# Side-chain changes in an antibody Fv against a Streptomyces DUF5753 protein

The binder covered a largely helical surface of a DUF5753 domain-containing protein from Streptomyces, where charged residues bordered nonpolar patches. All structures and effects on binding were a model's estimates, not measurements.

Target sequence: MERKAARILDYSTNLVMGILQTEAYARAIFQGYFSRGEEEVIEGKVTARVRRRDVFDRDAPPYLWSILHEACLRTIVGSVEVMAGQLEYLLTAAASPHIKLQVMPFSAGAPAASTRPFTVLRFTGAPTVLYTETRVGGRMHDSARTVDAALDDYDLLRAHALSPDRSVTLLKTLLKEYRA

Starting Fv: VH: QVQLVQSGGEVKKPGASVKVSCKASGYDINQFAISWVRQAPGQGLEWMGWIRFKYGITNYEQKFQGRVTMTTDTSTGTAYMELRSLTSDDTAVYYCARNIVLLARESGVSFMDVWGQGTTVTVSS VL: DIQLTQSPDSLAVSLGERATINCKSSQSLSGNTKSLHALAWYQQKPGQPPKLLIYWGSIRASGVPDRFSGSGSGTDFTLTISSLQAEDVAVYYCQQSLQSPATFGGGTKVDIK

Here is the predicted structure of the unmutated complex.
Amino acid sequence: MERKAARILDYSTNLVMGILQTEAYARAIFQGYFSRGEEEVIEGKVTARVRRRDVFDRDAPPYLWSILHEACLRTIVGSVEVMAGQLEYLLTAAASPHIKLQVMPFSAGAPAASTRPFTVLRFTGAPTVLYTETRVGGRMHDSARTVDAALDDYDLLRAHALSPDRSVTLLKTLLKEYRA
Amino acid sequence: QVQLVQSGGEVKKPGASVKVSCKASGYDINQFAISWVRQAPGQGLEWMGWIRFKYGITNYEQKFQGRVTMTTDTSTGTAYMELRSLTSDDTAVYYCARNIVLLARESGVSFMDVWGQGTTVTVSS
Amino acid sequence: DIQLTQSPDSLAVSLGERATINCKSSQSLSGNTKSLHALAWYQQKPGQPPKLLIYWGSIRASGVPDRFSGSGSGTDFTLTISSLQAEDVAVYYCQQSLQSPATFGGGTKVDIK
């Protein structure tokens, strides 16, 4: 789905959005879910995660709007070194003309109706879809009512998140803290 | 450990060509580009161009277009820079350096965070 | 092409004193956000490759001592060494990464007075 999208809108809370994860960050996540002796499975999942970025290698790459809750930036995945590398990557992503990055601060409270992560995918010449993760796996939603409600929720999240510039400032501060 | 290891120094005559190698290891090479930067004796740094391992996309500084060819061998993780029609003005240390290429295919924003040890090329008659 | 002019060409600073190096760009180095400047600083010691010190105008690279700081915006940038140490004797280069081709300043040689 992401491979054909013209625009991607993402709200992530506990973990950095998968398309923006570094290899080390992704590996640390999968190591937390799999036992020792499953290294080939872990590496396969890391490779698949990193390959999601291939969508930006096409001639008409999508535009990405990513809102990251402050919680995912402060939750230590793997180590402080892994987190520093992940934040450095986010700063580089924020510089891309195809990416808008905002942080949802803890101080924003609960301005949205839902705090659960979701992704909206927009296509040229196809209906917009909503993607959510559930306990039983990912789910695609394509009803106009459901999609329109998600778009309204995203507008509210965007309005309460830090501006892109203030978000970069917070990322710089956190990066400095992880490198202390 | 992220590492760039270059081929050894070379002495060349004017009119010859040189091909310098740069072996990249310890990271996912498809997410980065390799820049080539040279430094003449007692002089500053001069960017020559970059190449991405992914798709072999190149970007050459105009001064070197027509004389430089940058290539990669993804199976070995090695980047190459060939400079043709050498003159004494090409005497320099040639560095490879890892650039962080943004998600977009043709991003120009890049910093050189890991450098090779340098390859001295001397052009003399 | 974006030209970078460094000043001074060289300076001598007493051990423990502040060293200040300037880099002026022919055009603004602000990118998509005004908080990120497409400017880096490198240190090069004799016989060694350059080493990244500062990127995005003000962010220290991993392992770089906190006596090194970068500041500035738009076209005017500064590298500051707050308390010069003997191991800081080197040539320092600024580099812009806003657009291709990447370009460097002419360098500033820092010596102990």
């Amino acid at each position: 789905m992401e491979r054909k999208a013209a625009r991607i809108l993402d709200y992530s809370t506990n973990l950095v959005m998968g398309i923006l994860q570094t290899e080390a960050y992704a590996r640390a996540i999968f190591q937390g879910y799999f036992s020792r002796g499953e290294e080939e499975v872990i590496e396969g999942k890391v490779t698949a995660r990193v390959r999601r970025r291939d969508v930006f290698d096409r001639d008409a790459p999508p535009y990405l709007w990513s809102i990251l809750h402050e919680a995912c930036l402060r939750t230590i995945v793997g180590s402080v070194e892994v987190m520093a590398g992940q934040l450095e990557y986010l700063l580089t992503a924020a510089a891309s003309p195809h990416i808008k990055l905002q942080v949802m601060p803890f101080s924003a409270g609960a301005p949205a109706a839902s705090t659960r992560p979701f992704t909206v995918l927009r296509f040229t010449g196809a209906p917009t879809v909503l993607y959510t993760e559930t306990r039983v796996g990912g789910r695609m939603h394509d009803s106009a009512r459901t999609v329109d409600a998600a778009l309204d929720d995203y507008d509210l999240l965007r309005a309460h998140a830090l501006s892109p510039d203030r978000s970069v400032t917070l990322l710089k501060t956190l990066l400095k803290e992880y490198r202390a | 450990q992220v590492q760039l290891v270059q081929s050894g120094g070379e002495v060349k005559k004017p009119g010859a060509s040189v091909k310098v190698s740069c072996k990249a290891s310890g990271y996912d090479i498809n997410q980065f580009a390799i820049s080539w930067v040279r430094q003449a004796p007692g002089q500053g740094l001069e960017w020559m161009g970059w190449i991405r391992f992914k798709y072999g996309i190149t970007n050459y500084e105009q001064k070197f277009q027509g004389r430089v060819t940058m290539t990669t061998d993804t199976s070995t993780g090695t980047a190459y820079m060939e400079l043709r029609s050498l003159t004494s003005d090409d005497t320099a240390v040639y560095y490879c350096a890892r650039n962080i290429v943004l998600l977009a295919r043709e991003s120009g924003v890049s910093f050189m965070d890991v450098w090779g040890q340098g390859t001295t090329v001397t052009v003399s008659s | 092409d974006i030209q970078l002019t460094q000043s001074p060409d060289s300076l001598a600073v007493s051990l423990g004193e502040r060293a200040t190096i300037n880099c002026k760009s022919s055009q603004s180095l602000s990118g998509n956000t005004k908080s990120l400047h497409a400017l880096a600083w490198y240190q090069q010691k004799p016989g060694q490759p350059p080493k990244l010190l500062i990127y995005w105008g003000s962010i220290r690279a991993s392992g770089v001592p906190d006596r090194f700081s970068g500041s500035g915006s738009g076209t005017d940038f500064t590298l500051t060494i707050s308390s010069l140490q003997a191991e800081d004797v080197a040539v320092y280069y600024c580099q812009q990464s806003l657009q291709s081709p990447a370009t460097f300043g002419g360098g500033t040689k820092v010596d102990i007075k």

Numbering runs sequentially along each chain, not by an antibody convention. Initially, the heavy-chain loops lay against target R53, F56, D57 and Y89, while the light chain covered target E88, A95 and the helix bearing D165 and K172. Each mutant was compared with its parent, the best design at that point.

## 1. Heavy-chain A104G

The A104G mutant looked like an improvement in predicted binding and became the parent. In CDR-H3, alanine had rested against target H98, whereas glycine only grazed target H98 and F56. Neighbouring heavy-chain R105 gained a hydrogen bond to the target D57 backbone, suggesting that glycine's flexibility let the loop settle better.

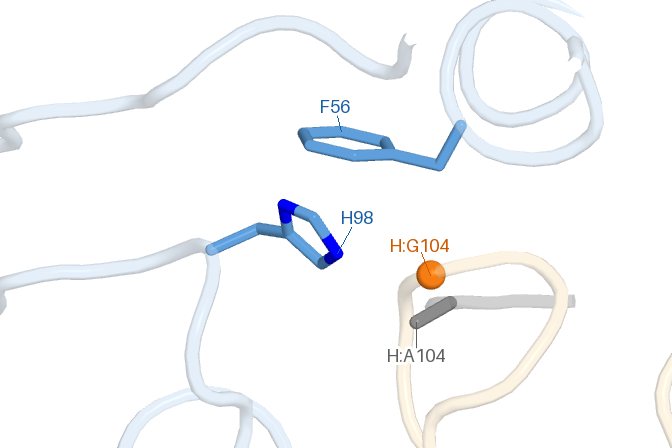
Heavy-chain A104G beside target F56 and H98, with the old side chain gray, the new one orange and target residues blue. In every panel, a dashed line is a polar contact in that particular model; the discussion ignores those that don't recur across predictions.

## 2. Heavy-chain L102Y and light-chain I59M

Predicted affinity after L102Y and I59M was sharply reduced. Methionine in CDR-L2 extended isoleucine's contact with target K172 to L175 and K176, while tyrosine, like leucine, only brushed target T92. Backbone hydrogen bonds to target F56 and D165 disappeared elsewhere, so the bulkier ring or longer methionine may have displaced the loops.

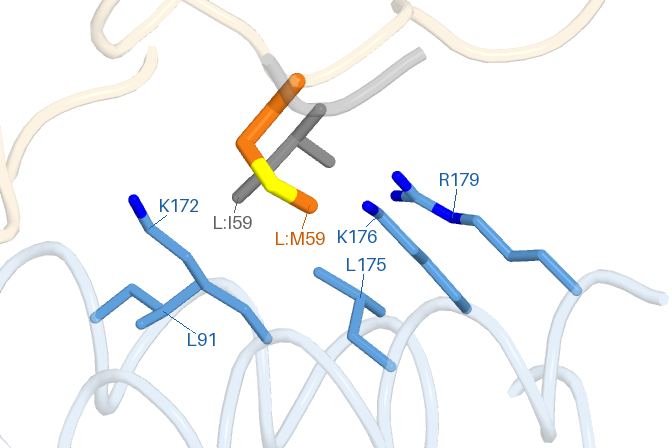
Light-chain I59M near target K172, L175 and K176.

## 3. Heavy-chain I100P and L103T, light-chain K34P

Together, I100P, L103T and K34P were computed to be unfavorable. Heavy-chain L103 had packed against target R53, F56 and I99, but the smaller, more polar threonine retained only F56. Proline at 100 lost target T92, and proline at 34, lacking an amide hydrogen, lost a backbone hydrogen bond to target D165. Any of these losses could have contributed.

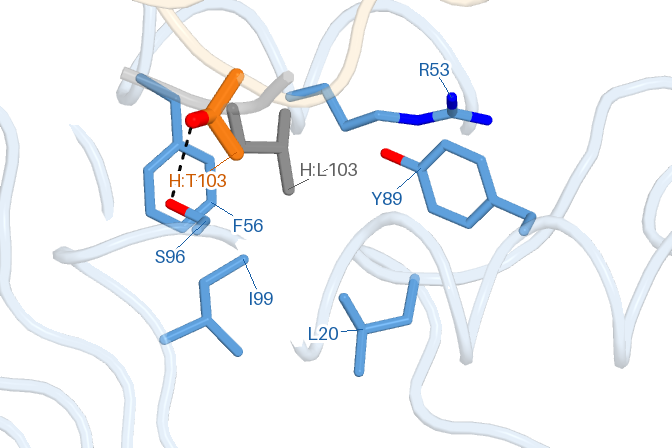
Heavy-chain L103T near target R53, F56 and I99.

## 4. Heavy-chain D28N and V109L, light-chain R60Q

For the variant carrying D28N, V109L and R60Q, modelled binding showed a gain, making it the new parent. In CDR-H1, aspartate had sat near the like charge of target E23, to which neutral asparagine now hydrogen-bonded. Position 109 made no lasting contact either way, and position 60 kept its backbone bond to target R179. Relief of repulsion was a likely explanation, although D28N was not tested alone.

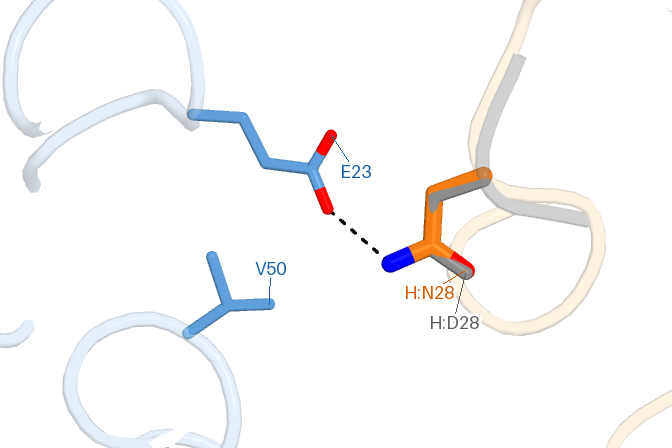
Heavy-chain D28N beside target E23 and V50.

## 5. Heavy-chain V101L and R105W

The modelled interface after V101L and R105W was plausibly less stable. Leucine reached target Y89, but tryptophan gave up arginine's hydrogen bonds to the target F56 and D57 backbone and scarcely met either residue. Heavy-chain N28 also lost target E23. A bulky aromatic ring probably suited this acidic edge poorly.

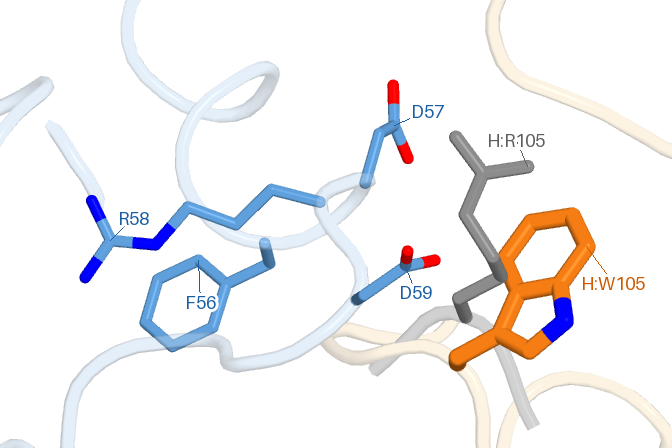
Heavy-chain R105W near target F56, D57 and D59.

## 6. Heavy-chain Y55F and L103E, light-chain S35D

The mutant combining Y55F, L103E and S35D looked like a step backward in the prediction. Phenylalanine lacked the hydroxyl that had bonded to target D57, and aspartate traded serine's bonds to target D165 for one to T169. Glutamate formed a salt bridge with target R53 and a hydrogen bond to Y89, which may not have repaid the cost of placing charge against target F56 and I99.

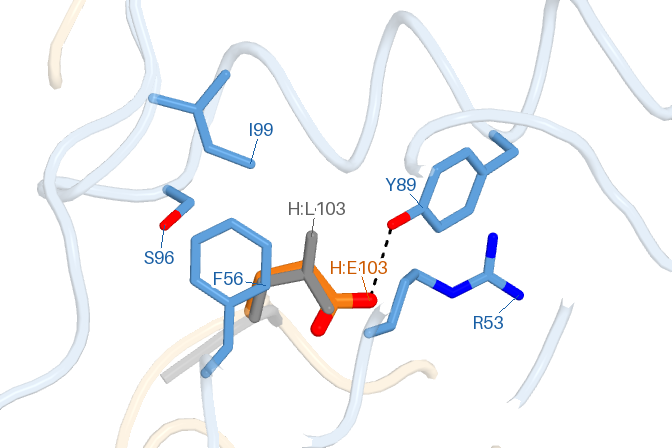
Heavy-chain L103E among target R53, F56, Y89 and I99.

## 7. Heavy-chain R105K

Expected affinity after R105K was essentially unchanged, and the parent was retained. Lysine still lay against target D57 but lost arginine's hydrogen bonds to the target backbone. Those bonds thus seemed dispensable, at least with a long, positive side chain in place.

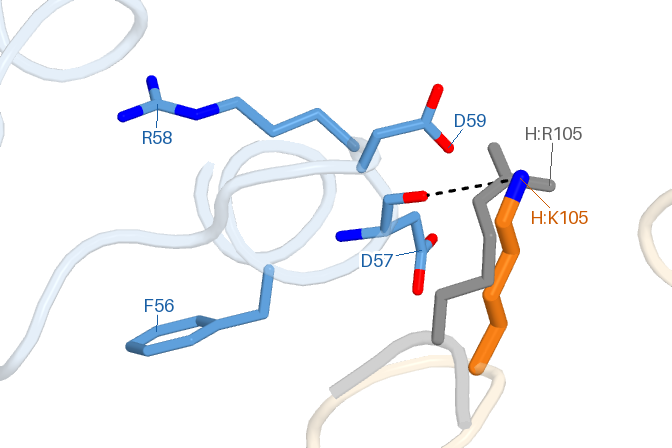
Heavy-chain R105K near target F56, D57 and D59.

## 8. Light-chain L36T

The L36T change was predicted to be unfavorable. This CDR-L1 leucine had bridged two target helices, touching L91, A94, A95 and V168, whereas threonine reached only A95. It was presumably too short and polar for the patch, and new contacts with target P164 and D165 nearby did not compensate.

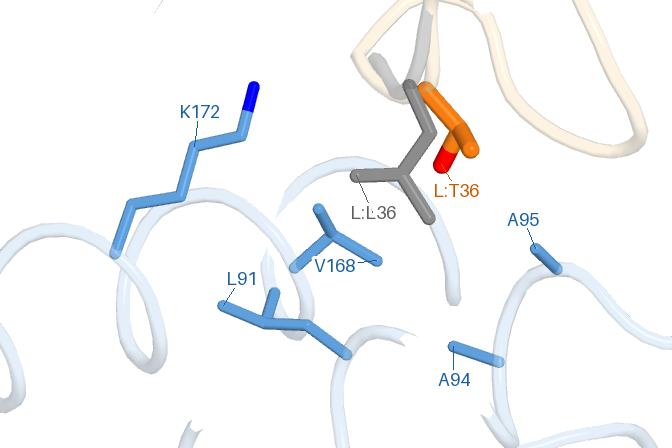
Light-chain L36T near target L91, A94, A95 and V168.

## 9. Heavy-chain Y55N and light-chain K34H

With Y55N and K34H, computed binding was on a par with the parent, which was kept. Asparagine lost tyrosine's packing and hydrogen bond with target D57. Histidine preserved the backbone bond to target D165 and added packing there. Either the effects cancelled or neither side chain mattered much.

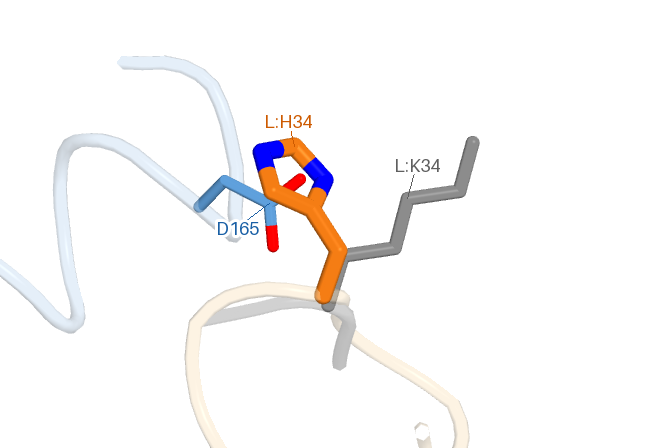
Light-chain K34H beside target D165.

## 10. Heavy-chain L103W and light-chain Y55R

The interface after L103W and Y55R was predicted to be far less stable. Tryptophan kept leucine's partners and also reached target I19, L20 and Y89. Arginine replaced the framework tyrosine's hydrogen bond to target E88 with a salt bridge, but approached positive target R179. Crowding or repulsion may have outweighed the added contacts.

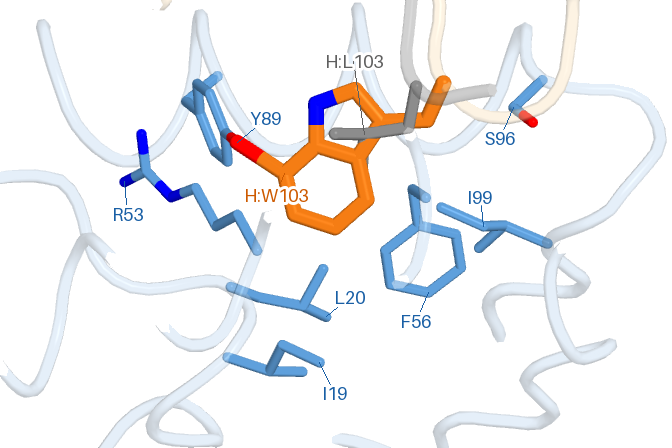
Heavy-chain L103W among target I19, L20, F56, Y89 and I99.

## 11. Heavy-chain G104I and R105E, light-chain S35Q

The mutant with G104I, R105E and S35Q looked like a long step backward in modelled binding. Neither new CDR-H3 residue held onto the target, and glutamine lost serine's hydrogen bonds to target D165. Branched isoleucine may have constrained the loop, while target D57 and D59 probably repelled glutamate.

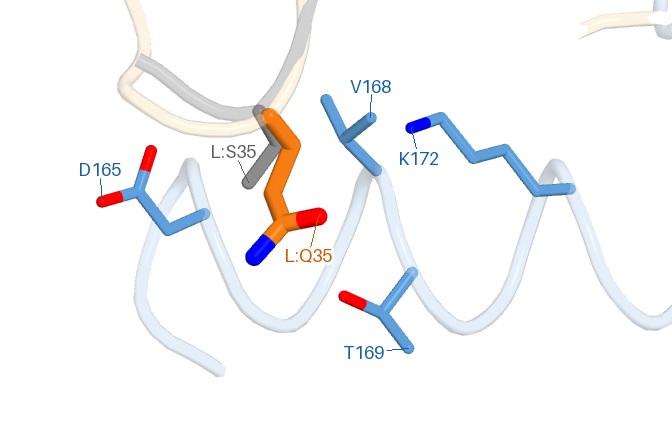
Light-chain S35Q near target D165, V168 and K172.

## 12. Heavy-chain L103I and light-chain S58D

Predicted affinity after L103I and S58D improved, and this mutant became the parent. Isoleucine kept target F56 and I99, gave up R53 and a backbone bond to S96, and gained Y89 and A93. In CDR-L2, serine had hardly reached target K172, whereas aspartate formed a salt bridge with it. Better nonpolar fit and charge pairing were both plausible, but could not be separated.

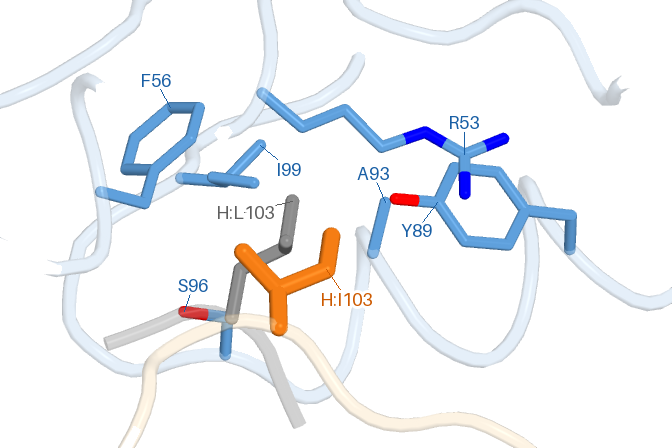
Heavy-chain L103I among target F56, Y89, A93 and I99.

## 13. Light-chain L36T

On the new parent, L36T was again computed to be unfavorable. Threonine retained only target V168, losing L91, A94 and A95, and light-chain N32 slipped from target P97. As before, the shorter side chain seemed unable to span both helices.

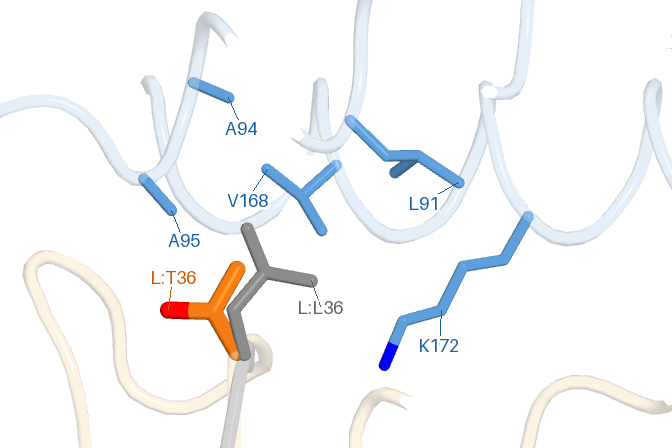
Light-chain L36T near target L91, A94, A95 and V168.

## 14. Heavy-chain V101Q and R105K, light-chain H37Q

For V101Q, R105K and H37Q together, predicted binding matched the parent, which stayed in place. Lysine preserved the salt bridge that arginine made with target D59 in this parent, consistent with charge mattering more than exact shape. Position 101 added a backbone bond to target T92, while position 37 remained without steady contact.

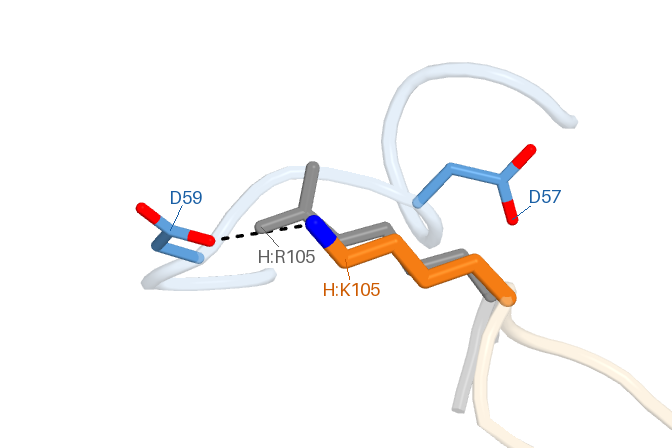
Heavy-chain R105K beside target D57 and D59.

## 15. Heavy-chain V101Q

The modelled interface after V101Q alone was plausibly as stable as before, and the change was not adopted. Glutamine packed against target Y89, as valine had, and its additional backbone bond to target T92 brought no evident benefit.

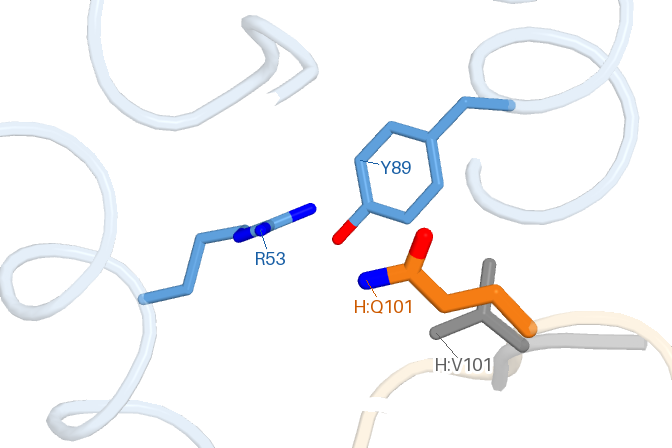
Heavy-chain V101Q near target R53 and Y89.

## 16. Heavy-chain Q31D and light-chain W56N

The mutant with Q31D and W56N looked like a major setback in the prediction. Aspartate converted glutamine's hydrogen bond with target R53 into a salt bridge, but put negative charge near target E23. Asparagine lost tryptophan's packing against target A95, and heavy-chain contacts around target D57 rearranged. Repulsion, lost nonpolar cover or both may have been responsible.

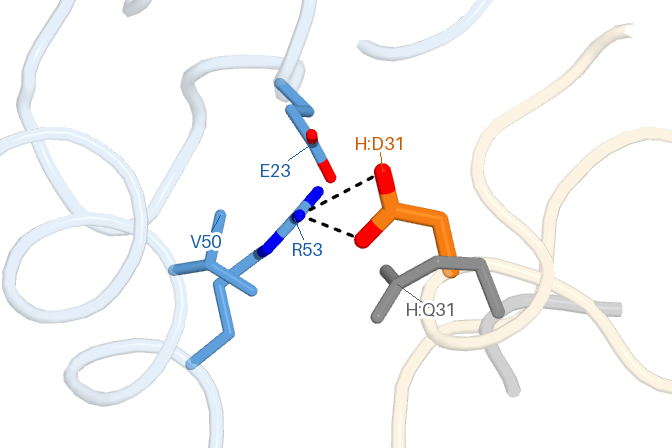
Heavy-chain Q31D near target E23, V50 and R53.

## What the predictions favor on this surface

The best design was mutant 12, carrying heavy-chain D28N, L103I, A104G and V109L with light-chain S58D and R60Q. Its interface was confidently modelled, and its predicted binding was far better than at the start.

Final Fv: VH: QVQLVQSGGEVKKPGASVKVSCKASGYNINQFAISWVRQAPGQGLEWMGWIRFKYGITNYEQKFQGRVTMTTDTSTGTAYMELRSLTSDDTAVYYCARNIVLIGRESGLSFMDVWGQGTTVTVSS VL: DIQLTQSPDSLAVSLGERATINCKSSQSLSGNTKSLHALAWYQQKPGQPPKLLIYWGDIQASGVPDRFSGSGSGTDFTLTISSLQAEDVAVYYCQQSLQSPATFGGGTKVDIK

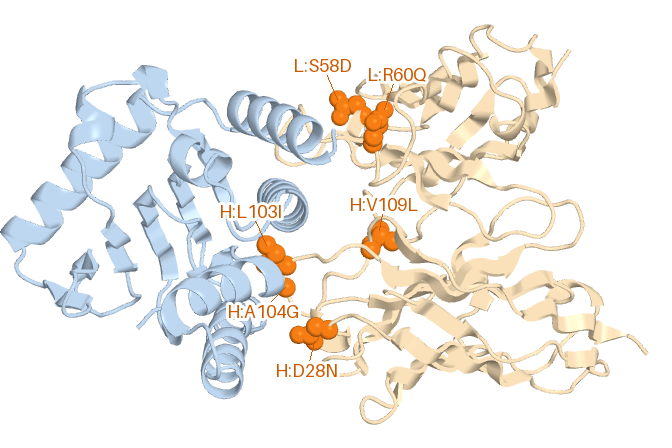
The final complex, with the target pale blue, the binder pale orange and side chains differing from the start as orange spheres.

The predictions favored two aliphatic anchors: light-chain L36 across target L91, A94, A95 and V168, and heavy-chain isoleucine at 103 against target F56, Y89, A93 and I99, followed by glycine at 104. Around them, they favored neutral amides at heavy-chain 28 and 31 near target E23 and R53, arginine or lysine at heavy-chain 105 near target D57 and D59, and aspartate at light-chain 58 opposite target K172. Light-chain S35, Y55 and W56 appeared worth keeping, although they were changed only in combinations.

The clearest thing to avoid was threonine at light-chain 36. Combined changes also argued against polar or very large residues at heavy-chain 103, and against negative charge near target E23 or D57. Extra contacts alone did not ensure better predicted binding.